# Shaping a nanobody against a short-chain dehydrogenase/reductase

A phenylalanine on a target loop, flanked in sequence by helical leucines, sat amid several side chains of the starting nanobody. The target was a short-chain dehydrogenase/reductase (SDR) from Pseudomonadota. All structures and binding outcomes here came from computation, not experiment.

Target: MNRTSKKVAVIAGVGEGLGQAIARRFAPDYHVVMFARDLEKLQGYAAQLREAGGEATGMKVDLRVEREIVEALATIEQEIGPIEVAVYNAGAQHRKPLLEISGDAFEKVWRLGAFGAFVFGREAVRHMEPRGKGTILFTGATSSLRGGANFGAFAAAKFATRAVIQSIAREFGPKGIHAATVIIDGAVNMPAIHRLFPDLAKSMPPDGMLSTDEVAETYYQIHRQHRSAWTLEADLRPYSEKF

Starting nanobody: QVQLVESGGGLVQAGDSLRLSCAASGRTYSIFLAAWFRQAPGKEREFVAAIFIDGGSAYYADSVRGRFTISKDNAKNTVNLRMNSLKSEDTAIYYCAASTINLSEGSSPPDPYNYWGQGTQVTVSS

Predicted starting complex, target first:
Amino acid sequence: MNRTSKKVAVIAGVGEGLGQAIARRFAPDYHVVMFARDLEKLQGYAAQLREAGGEATGMKVDLRVEREIVEALATIEQEIGPIEVAVYNAGAQHRKPLLEISGDAFEKVWRLGAFGAFVFGREAVRHMEPRGKGTILFTGATSSLRGGANFGAFAAAKFATRAVIQSIAREFGPKGIHAATVIIDGAVNMPAIHRLFPDLAKSMPPDGMLSTDEVAETYYQIHRQHRSAWTLEADLRPYSEKF
Amino acid sequence: QVQLVESGGGLVQAGDSLRLSCAASGRTYSIFLAAWFRQAPGKEREFVAAIFIDGGSAYYADSVRGRFTISKDNAKNTVNLRMNSLKSEDTAIYYCAASTINLSEGSSPPDPYNYWGQGTQVTVSS
Repeated sequence: MNRTSKKVAVIAGVGEGLGQAIARRFAPDYHVVMFARDLEKLQGYAAQLREAGGEATGMKVDLRVEREIVEALATIEQEIGPIEVAVYNAGAQHRKPLLEISGDAFEKVWRLGAFGAFVFGREAVRHMEPRGKGTILFTGATSSLRGGANFGAFAAAKFATRAVIQSIAREFGPKGIHAATVIIDGAVNMPAIHRLFPDLAKSMPPDGMLSTDEVAETYYQIHRQHRSAWTLEADLRPYSEKF
Repeated sequence: QVQLVESGGGLVQAGDSLRLSCAASGRTYSIFLAAWFRQAPGKEREFVAAIFIDGGSAYYADSVRGRFTISKDNAKNTVNLRMNSLKSEDTAIYYCAASTINLSEGSSPPDPYNYWGQGTQVTVSS
């Protein structure tokens, strides 16, 4: 009888920055499953979580391919455990003058940033809804709130993911599914910043970039909210950033 | 490929203000970080200010904090440096720099600022 095993937190889009921090934050309480295209890196991240006492699995998933998302979430439910938390943290920055954005490029940006999020959210709901419980979180960006010059394709994808979350919240919130967007509205303090741009890193005030661990704490706390007071959208910035 | 051209340098007196402009051309959509550096005669090149193109977060060296402002205009593909309360020690050639490095790839190139302008002279007389 294995039903007392940890429930699953699945994080789509895990690299060395925020995705890994989110995985680390959920690992004490959940079996963490990580989706990305680079299985070798995922296996390394999973090993780090296991060394800290957690349960973790890396799965190679191309988040632009609907069938791979559908099958991966079904496999988790069948082979690992019930998904209680689903985080979509994937997306690639895109910046190009409007008149230079080809239709093909627009569709590709949308496919990872919006279509993949939609499929992931839809299938998460499919598995959670019969249990009447689950949390779905989409990572947003400044472009979720403002369509800046040259950000037309990227902002379209980020606005689309906000729309999907809002629809999920309205349709499935009454059925016990918590859906929210966490907007990362500032520079993230990634290890690569310190490695590649030490003068920039030295120039920051204390806590001048978003801490990946503190951002991950927000994801966890939203998940733990009482249903009488669920967050729909949070916007995170460092205290020192002007906006 | 990206090309950067600075403008706005000149001779001013201590206490004056100047505005430098960096015009970017080519594949400007690939720039994620832009910066200003400066080099005084006989000294090493030093960081002045940087701005993330997405979101506009800006950072400054201690020596210029509160006096200089970096800003961007994504529609015009320019990065500007407004320099107030200029001092003689601000005399230098000012260089615009840009990075197109994808931080998610984990590479460590020898010069993470992979595009540079030719520089513009700023001279502050007492």

Numbering runs sequentially along each chain, without an antibody scheme. Each step modified the current lead, meaning the best design so far.

## 1. S108I

Binder Ser108, in CDR3, grazed target Arg195 and Leu196. The S108I variant was predicted to engage the target less strongly than the starting design. Ile108 packed on Leu196, but binder Phe32 lost target Phe197, possibly a poor trade.

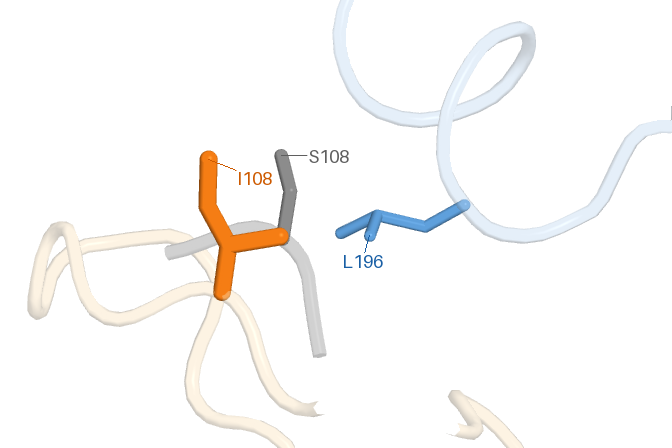
S108I beside target Leu196, with the old side chain gray, the new one orange and target residues blue. The close-ups each come from a single predicted structure, whose polar contacts are dashed; the text counts only contacts that most of the models share.

## 2. Y29W, F32W and P109S

In CDR1, Tyr29 rested on target Arg95 and Lys96, and Phe32 on Phe197; CDR3's Pro109 brushed Leu196. The computed outcome was an improvement, and this became the current lead.

Trp29 added target Pro97 and a backbone hydrogen bond to Arg95, Trp32 kept Phe197, and Ser109 made no steady contact. Binder Asp54 gained a salt bridge to Arg95, while Phe52 and Tyr59 left target Met209. Broader rings may have helped, but no single change could be credited.

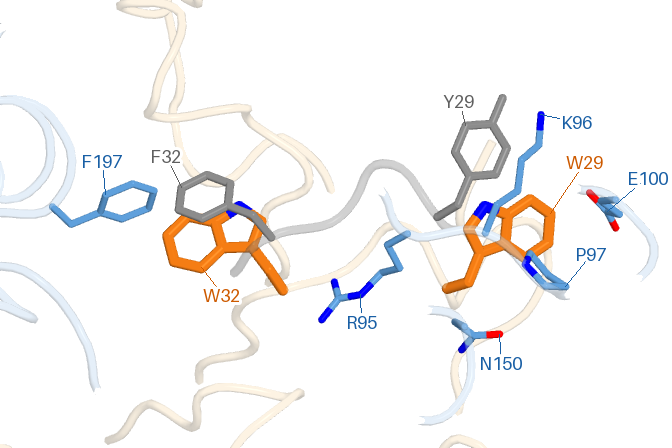
Y29W and F32W with target Arg95, Lys96, Pro97 and Phe197.

## 3. E105W

CDR3's Glu105 had no steady target contact. With E105W, the model suggested a poorer binder than the current lead. Trp105 found no partner either, so contacts did not explain the decline.

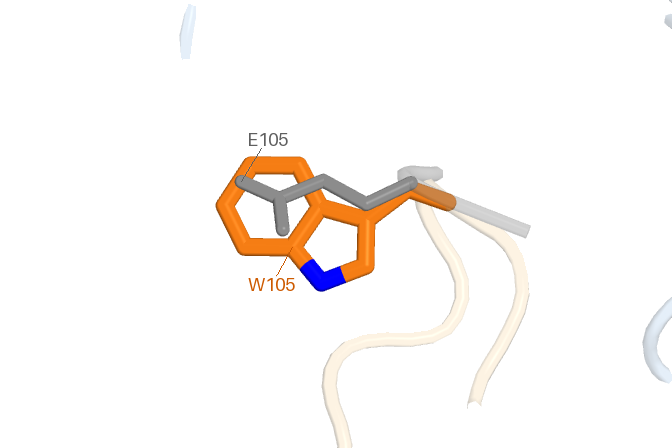
E105W, with no target residue near enough to show.

## 4. L33Y

CDR1's Leu33 lay against target Phe197 and Leu200. With tyrosine there, predicted binding got far worse. The variant could not be placed confidently; perhaps a longer side chain with a hydroxyl fitted badly against this greasy pair.

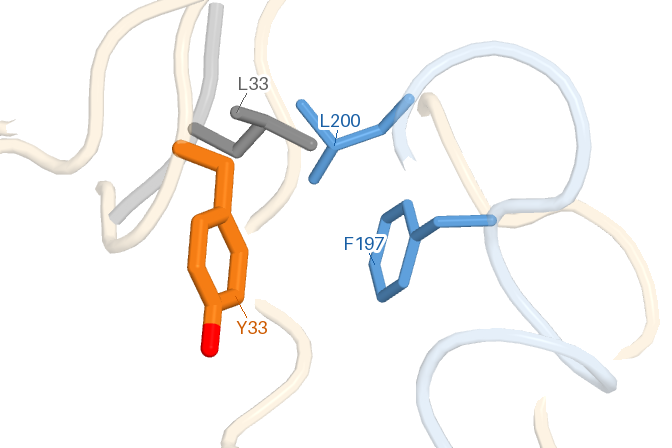
L33Y with target Phe197 and Leu200.

## 5. S107F

CDR3's Ser107 just reached target Leu196. Compared with the current lead, S107F produced much looser modelled binding. No reliable arrangement emerged, possibly because there was too little room for a ring.

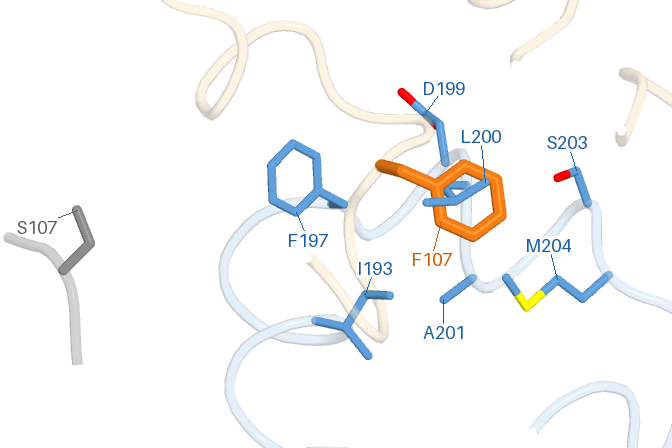
S107F overlaid on the earlier pose, near target Ile193, Phe197 and Leu200.

## 6. Y113V

CDR3's Tyr113 pressed against target Phe197. The Y113V variant was predicted to engage far less strongly than the current lead.

Val113 had no steady contact, and the nanobody shifted. Binder Phe37 picked up Phe197, but Trp32 and Pro112 lost it, and Arg65 lost its hydrogen bond to the target's Ser203 backbone. The tyrosine ring probably held the surrounding cluster in place.

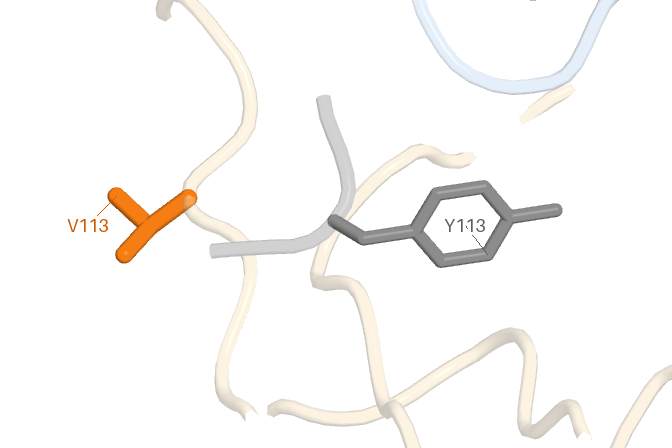
Y113V, with the old binder overlaid on the new pose and no target residue in range.

## 7. W29Y, F52L and P112V

Binder Trp29 covered target Arg95 through Pro97, Phe52 touched Ala187, Leu200 and Met204, and Pro112 met Leu196 and Phe197. The computed outcome was a steep decline, with no trustworthy pose. Disturbing three packing sites together may have been too much, but their effects could not be separated.

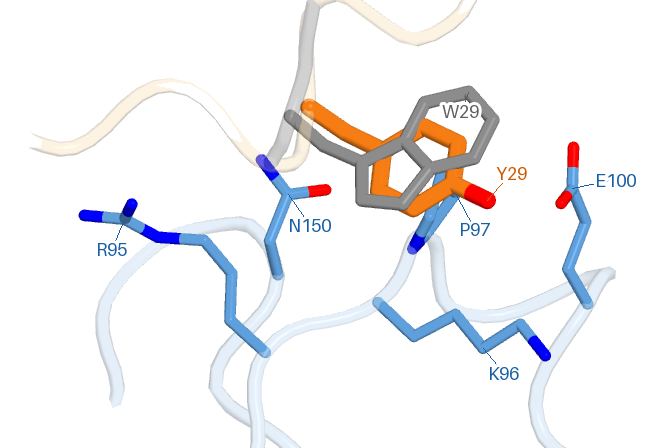
W29Y overlaid on the earlier pose, beside target Arg95, Lys96 and Pro97.

## 8. P112E

CDR3's Pro112 nestled against target Leu196 and Phe197. P112E gave what was likely a far poorer binder, according to the model. Glu112 kept only Leu196, and the pose moved, bringing binder Ile53 onto target Arg95. A flexible, charged residue was presumably a poor substitute for a rigid, nonpolar ring.

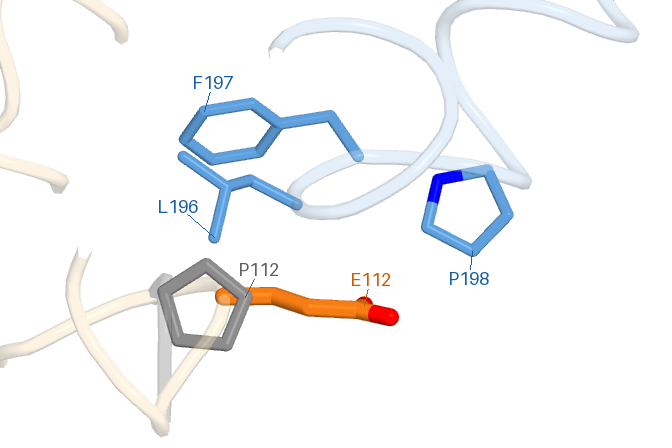
P112E with target Leu196, Phe197 and Pro198.

## 9. G55R

CDR2's Gly55 made no lasting target contact. With arginine there, predicted binding got better, and the variant became the current lead.

Arg55 formed salt bridges with target Asp185 and Glu241, plus hydrogen bonds to Thr142 and the Asp185 backbone. Reaching two acids with one long, positive side chain apparently outweighed the like charge of nearby target Arg146.

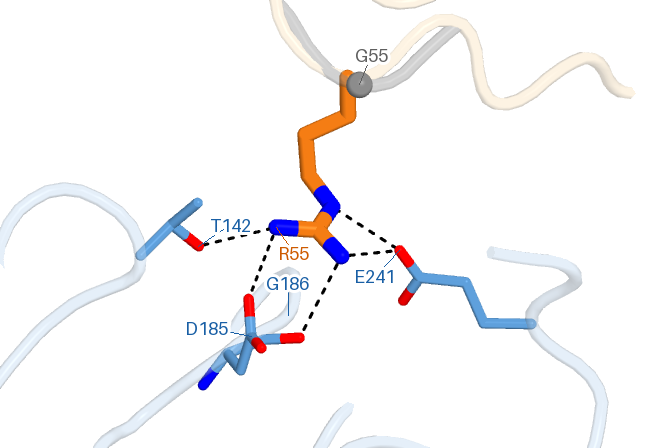
G55R with target Thr142, Asp185, Gly186 and Glu241.

## 10. S57N

CDR2's Ser57 by now only skimmed target Glu241. S57N produced tighter modelled binding and took over as the current lead. Asn57 hydrogen-bonded to Glu241, its longer amide plausibly spanning the gap better than serine's hydroxyl. Binder Ile101 also settled onto target Phe197.

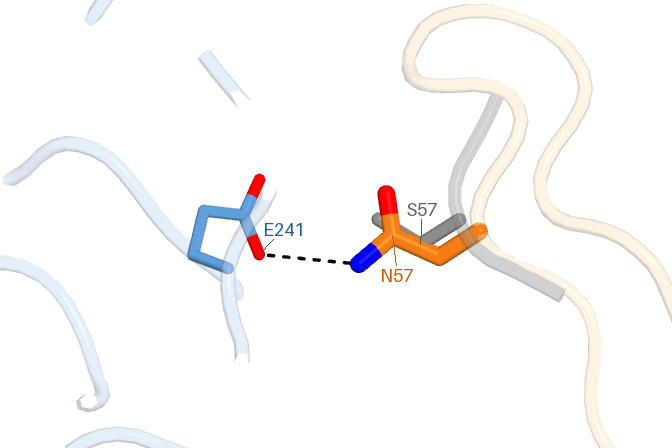
S57N with target Glu241.

## 11. I101L

CDR3's Ile101 leaned on target Phe197. The I101L variant was predicted to engage about as strongly as the current lead, and was not kept. Leu101 had no steady contact, suggesting that this position contributed little.

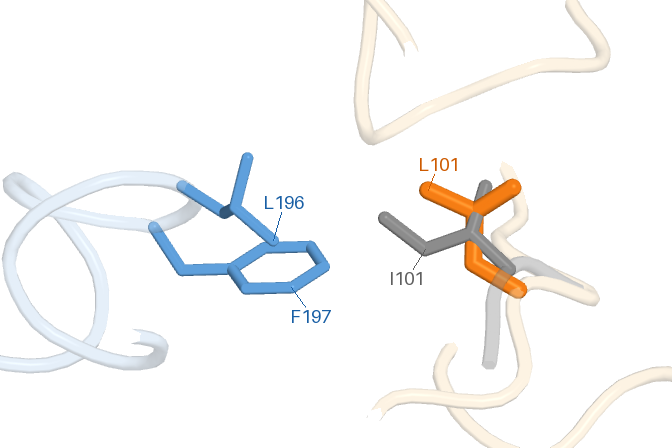
I101L with target Leu196 and Phe197.

## 12. Y113G

Binder Tyr113, still against target Phe197, was changed to glycine. The computed outcome was a large decline.

Gly113 lacked steady contacts and the pose shifted. Binder Trp32 left Phe197, while Phe52 and Tyr59 left Leu200. New contacts, including a backbone hydrogen bond from binder Leu103 to target Val188, evidently did not compensate. As with valine, losing the ring seemed to unseat the interface.

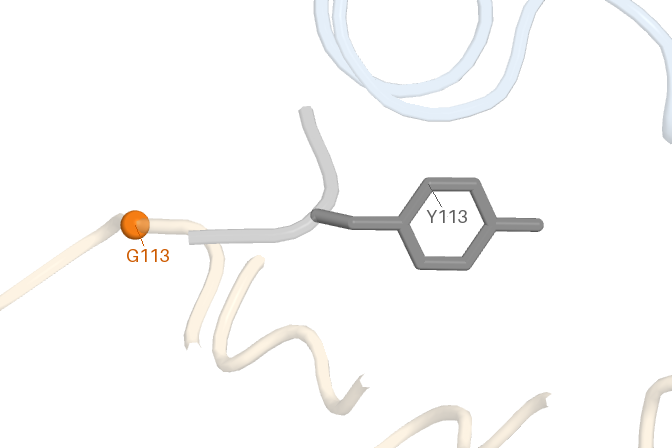
Y113G, with the old binder overlaid on the new pose and no target residue nearby.

## 13. S30T

CDR1's Ser30 lightly touched target Arg95. The model put S30T on par with the current lead, which stayed. Thr30 was equally peripheral, and binder Trp29 exchanged target Lys96 for Glu100. The extra methyl seemed to matter little.

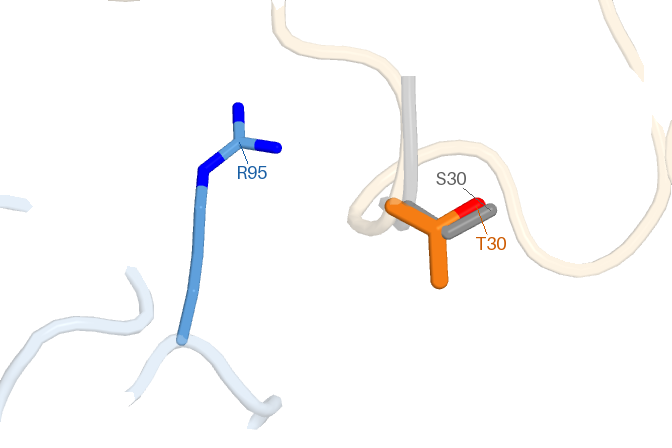
S30T with target Arg95.

## 14. Y59K

CDR2's Tyr59 spread across target Leu200, Ser203, Met204 and Pro205. With lysine there, predicted binding got much worse. Lys59 retained only Leu200 and Met204, and binder Ile101 lost Phe197. A slender, charged chain probably could not cover this largely nonpolar surface as the ring had.

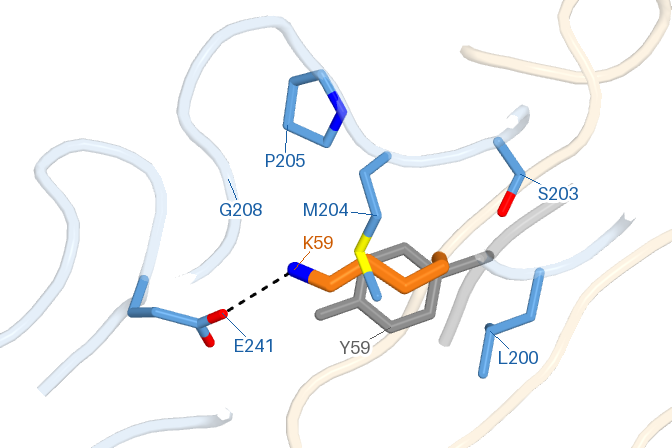
Y59K with target Leu200, Ser203, Met204 and Pro205.

## 15. W32R, L33F and D54S

Binder Trp32 touched target Phe197, Leu33 touched Phe197 and Leu200, and Asp54 lay against Phe151 and salt-bridged Arg95. Together, the changes produced far looser modelled binding than the current lead.

Arg32 hydrogen-bonded to target Gln93 but sat near positive Arg95. Phe33 kept both partners, while Ser54 only grazed Arg95 and Phe151. Replacing attraction to Arg95 with repulsion was a plausible cause, though no change was isolated.

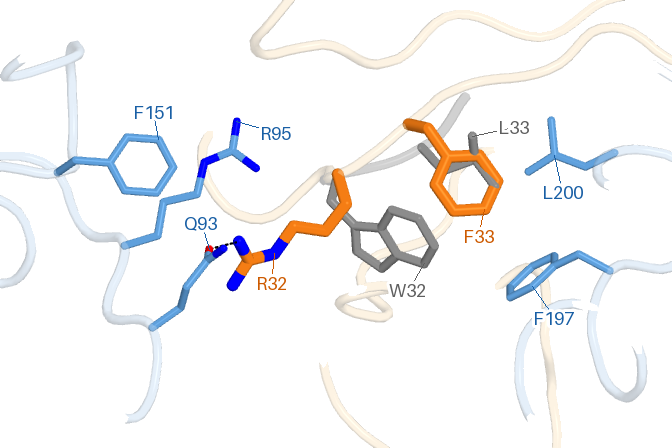
L33F and W32R with target Gln93, Arg95, Phe197 and Leu200.

## 16. I31K

CDR1's Ile31 made a backbone hydrogen bond to target Arg95. The I31K variant was predicted to engage far less strongly than the current lead.

Lys31 packed on target Gly148 and Phe151 in a shifted pose. Binder Trp29 lost its hold on Arg95 through Pro97, despite gains such as a salt bridge between binder Arg27 and target Glu100. Added positive charge near Arg95 may have displaced the loop.

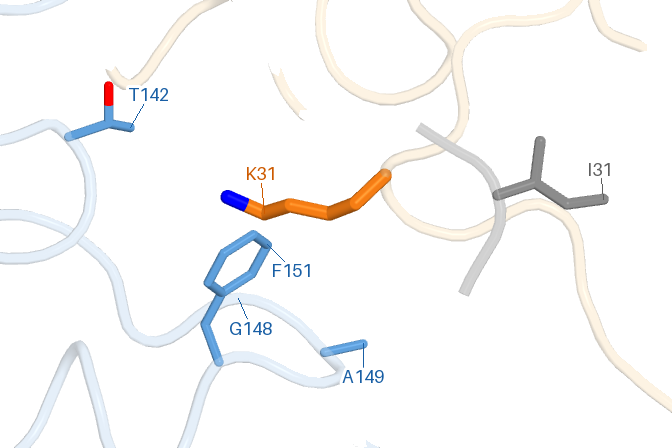
I31K near target Gly148 and Phe151, with the old binder overlaid on the new pose.

## What this target wants

The best design came from step 10 and carried Y29W, F32W, P109S, G55R and S57N. It was predicted to bind far better than the start, with a confidently modelled interface.

Final nanobody: QVQLVESGGGLVQAGDSLRLSCAASGRTWSIWLAAWFRQAPGKEREFVAAIFIDRGNAYYADSVRGRFTISKDNAKNTVNLRMNSLKSEDTAIYYCAASTINLSEGSSSPDPYNYWGQGTQVTVSS

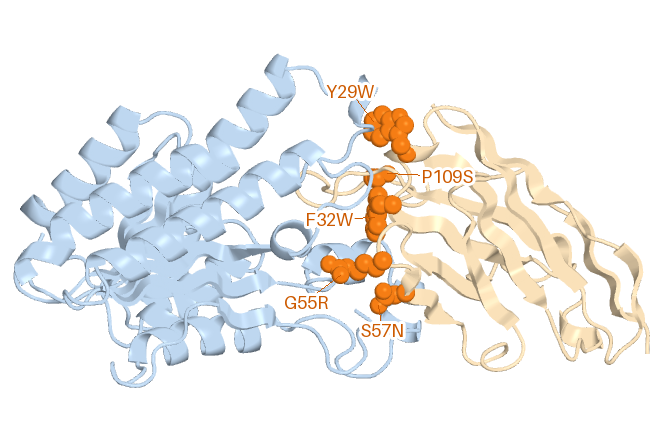
The final complex, with the target pale blue, the binder pale orange and changed side chains as orange spheres.

The predictions favored nonpolar packing around target Phe197 and Leu200: an aromatic at binder position 113, proline at 112, leucine at 33 and a broad tyrosine at 59. Trp32 and Phe52 completed this patch, though neither was changed alone.

The polar partners called for complementary side chains: arginine at binder position 55 for target Asp185 and Glu241, and asparagine at 57 for Glu241. Around target Arg95, the favored design kept binder Trp29, Ile31 and the acidic Asp54.

Conservative swaps at binder positions 30 and 101 made little predicted difference. The predictions argued against positive charge near target Arg95, charges in the nonpolar patch, shrinking binder Tyr113, and bulky hydrophobic residues at binder positions 105, 107 and 108.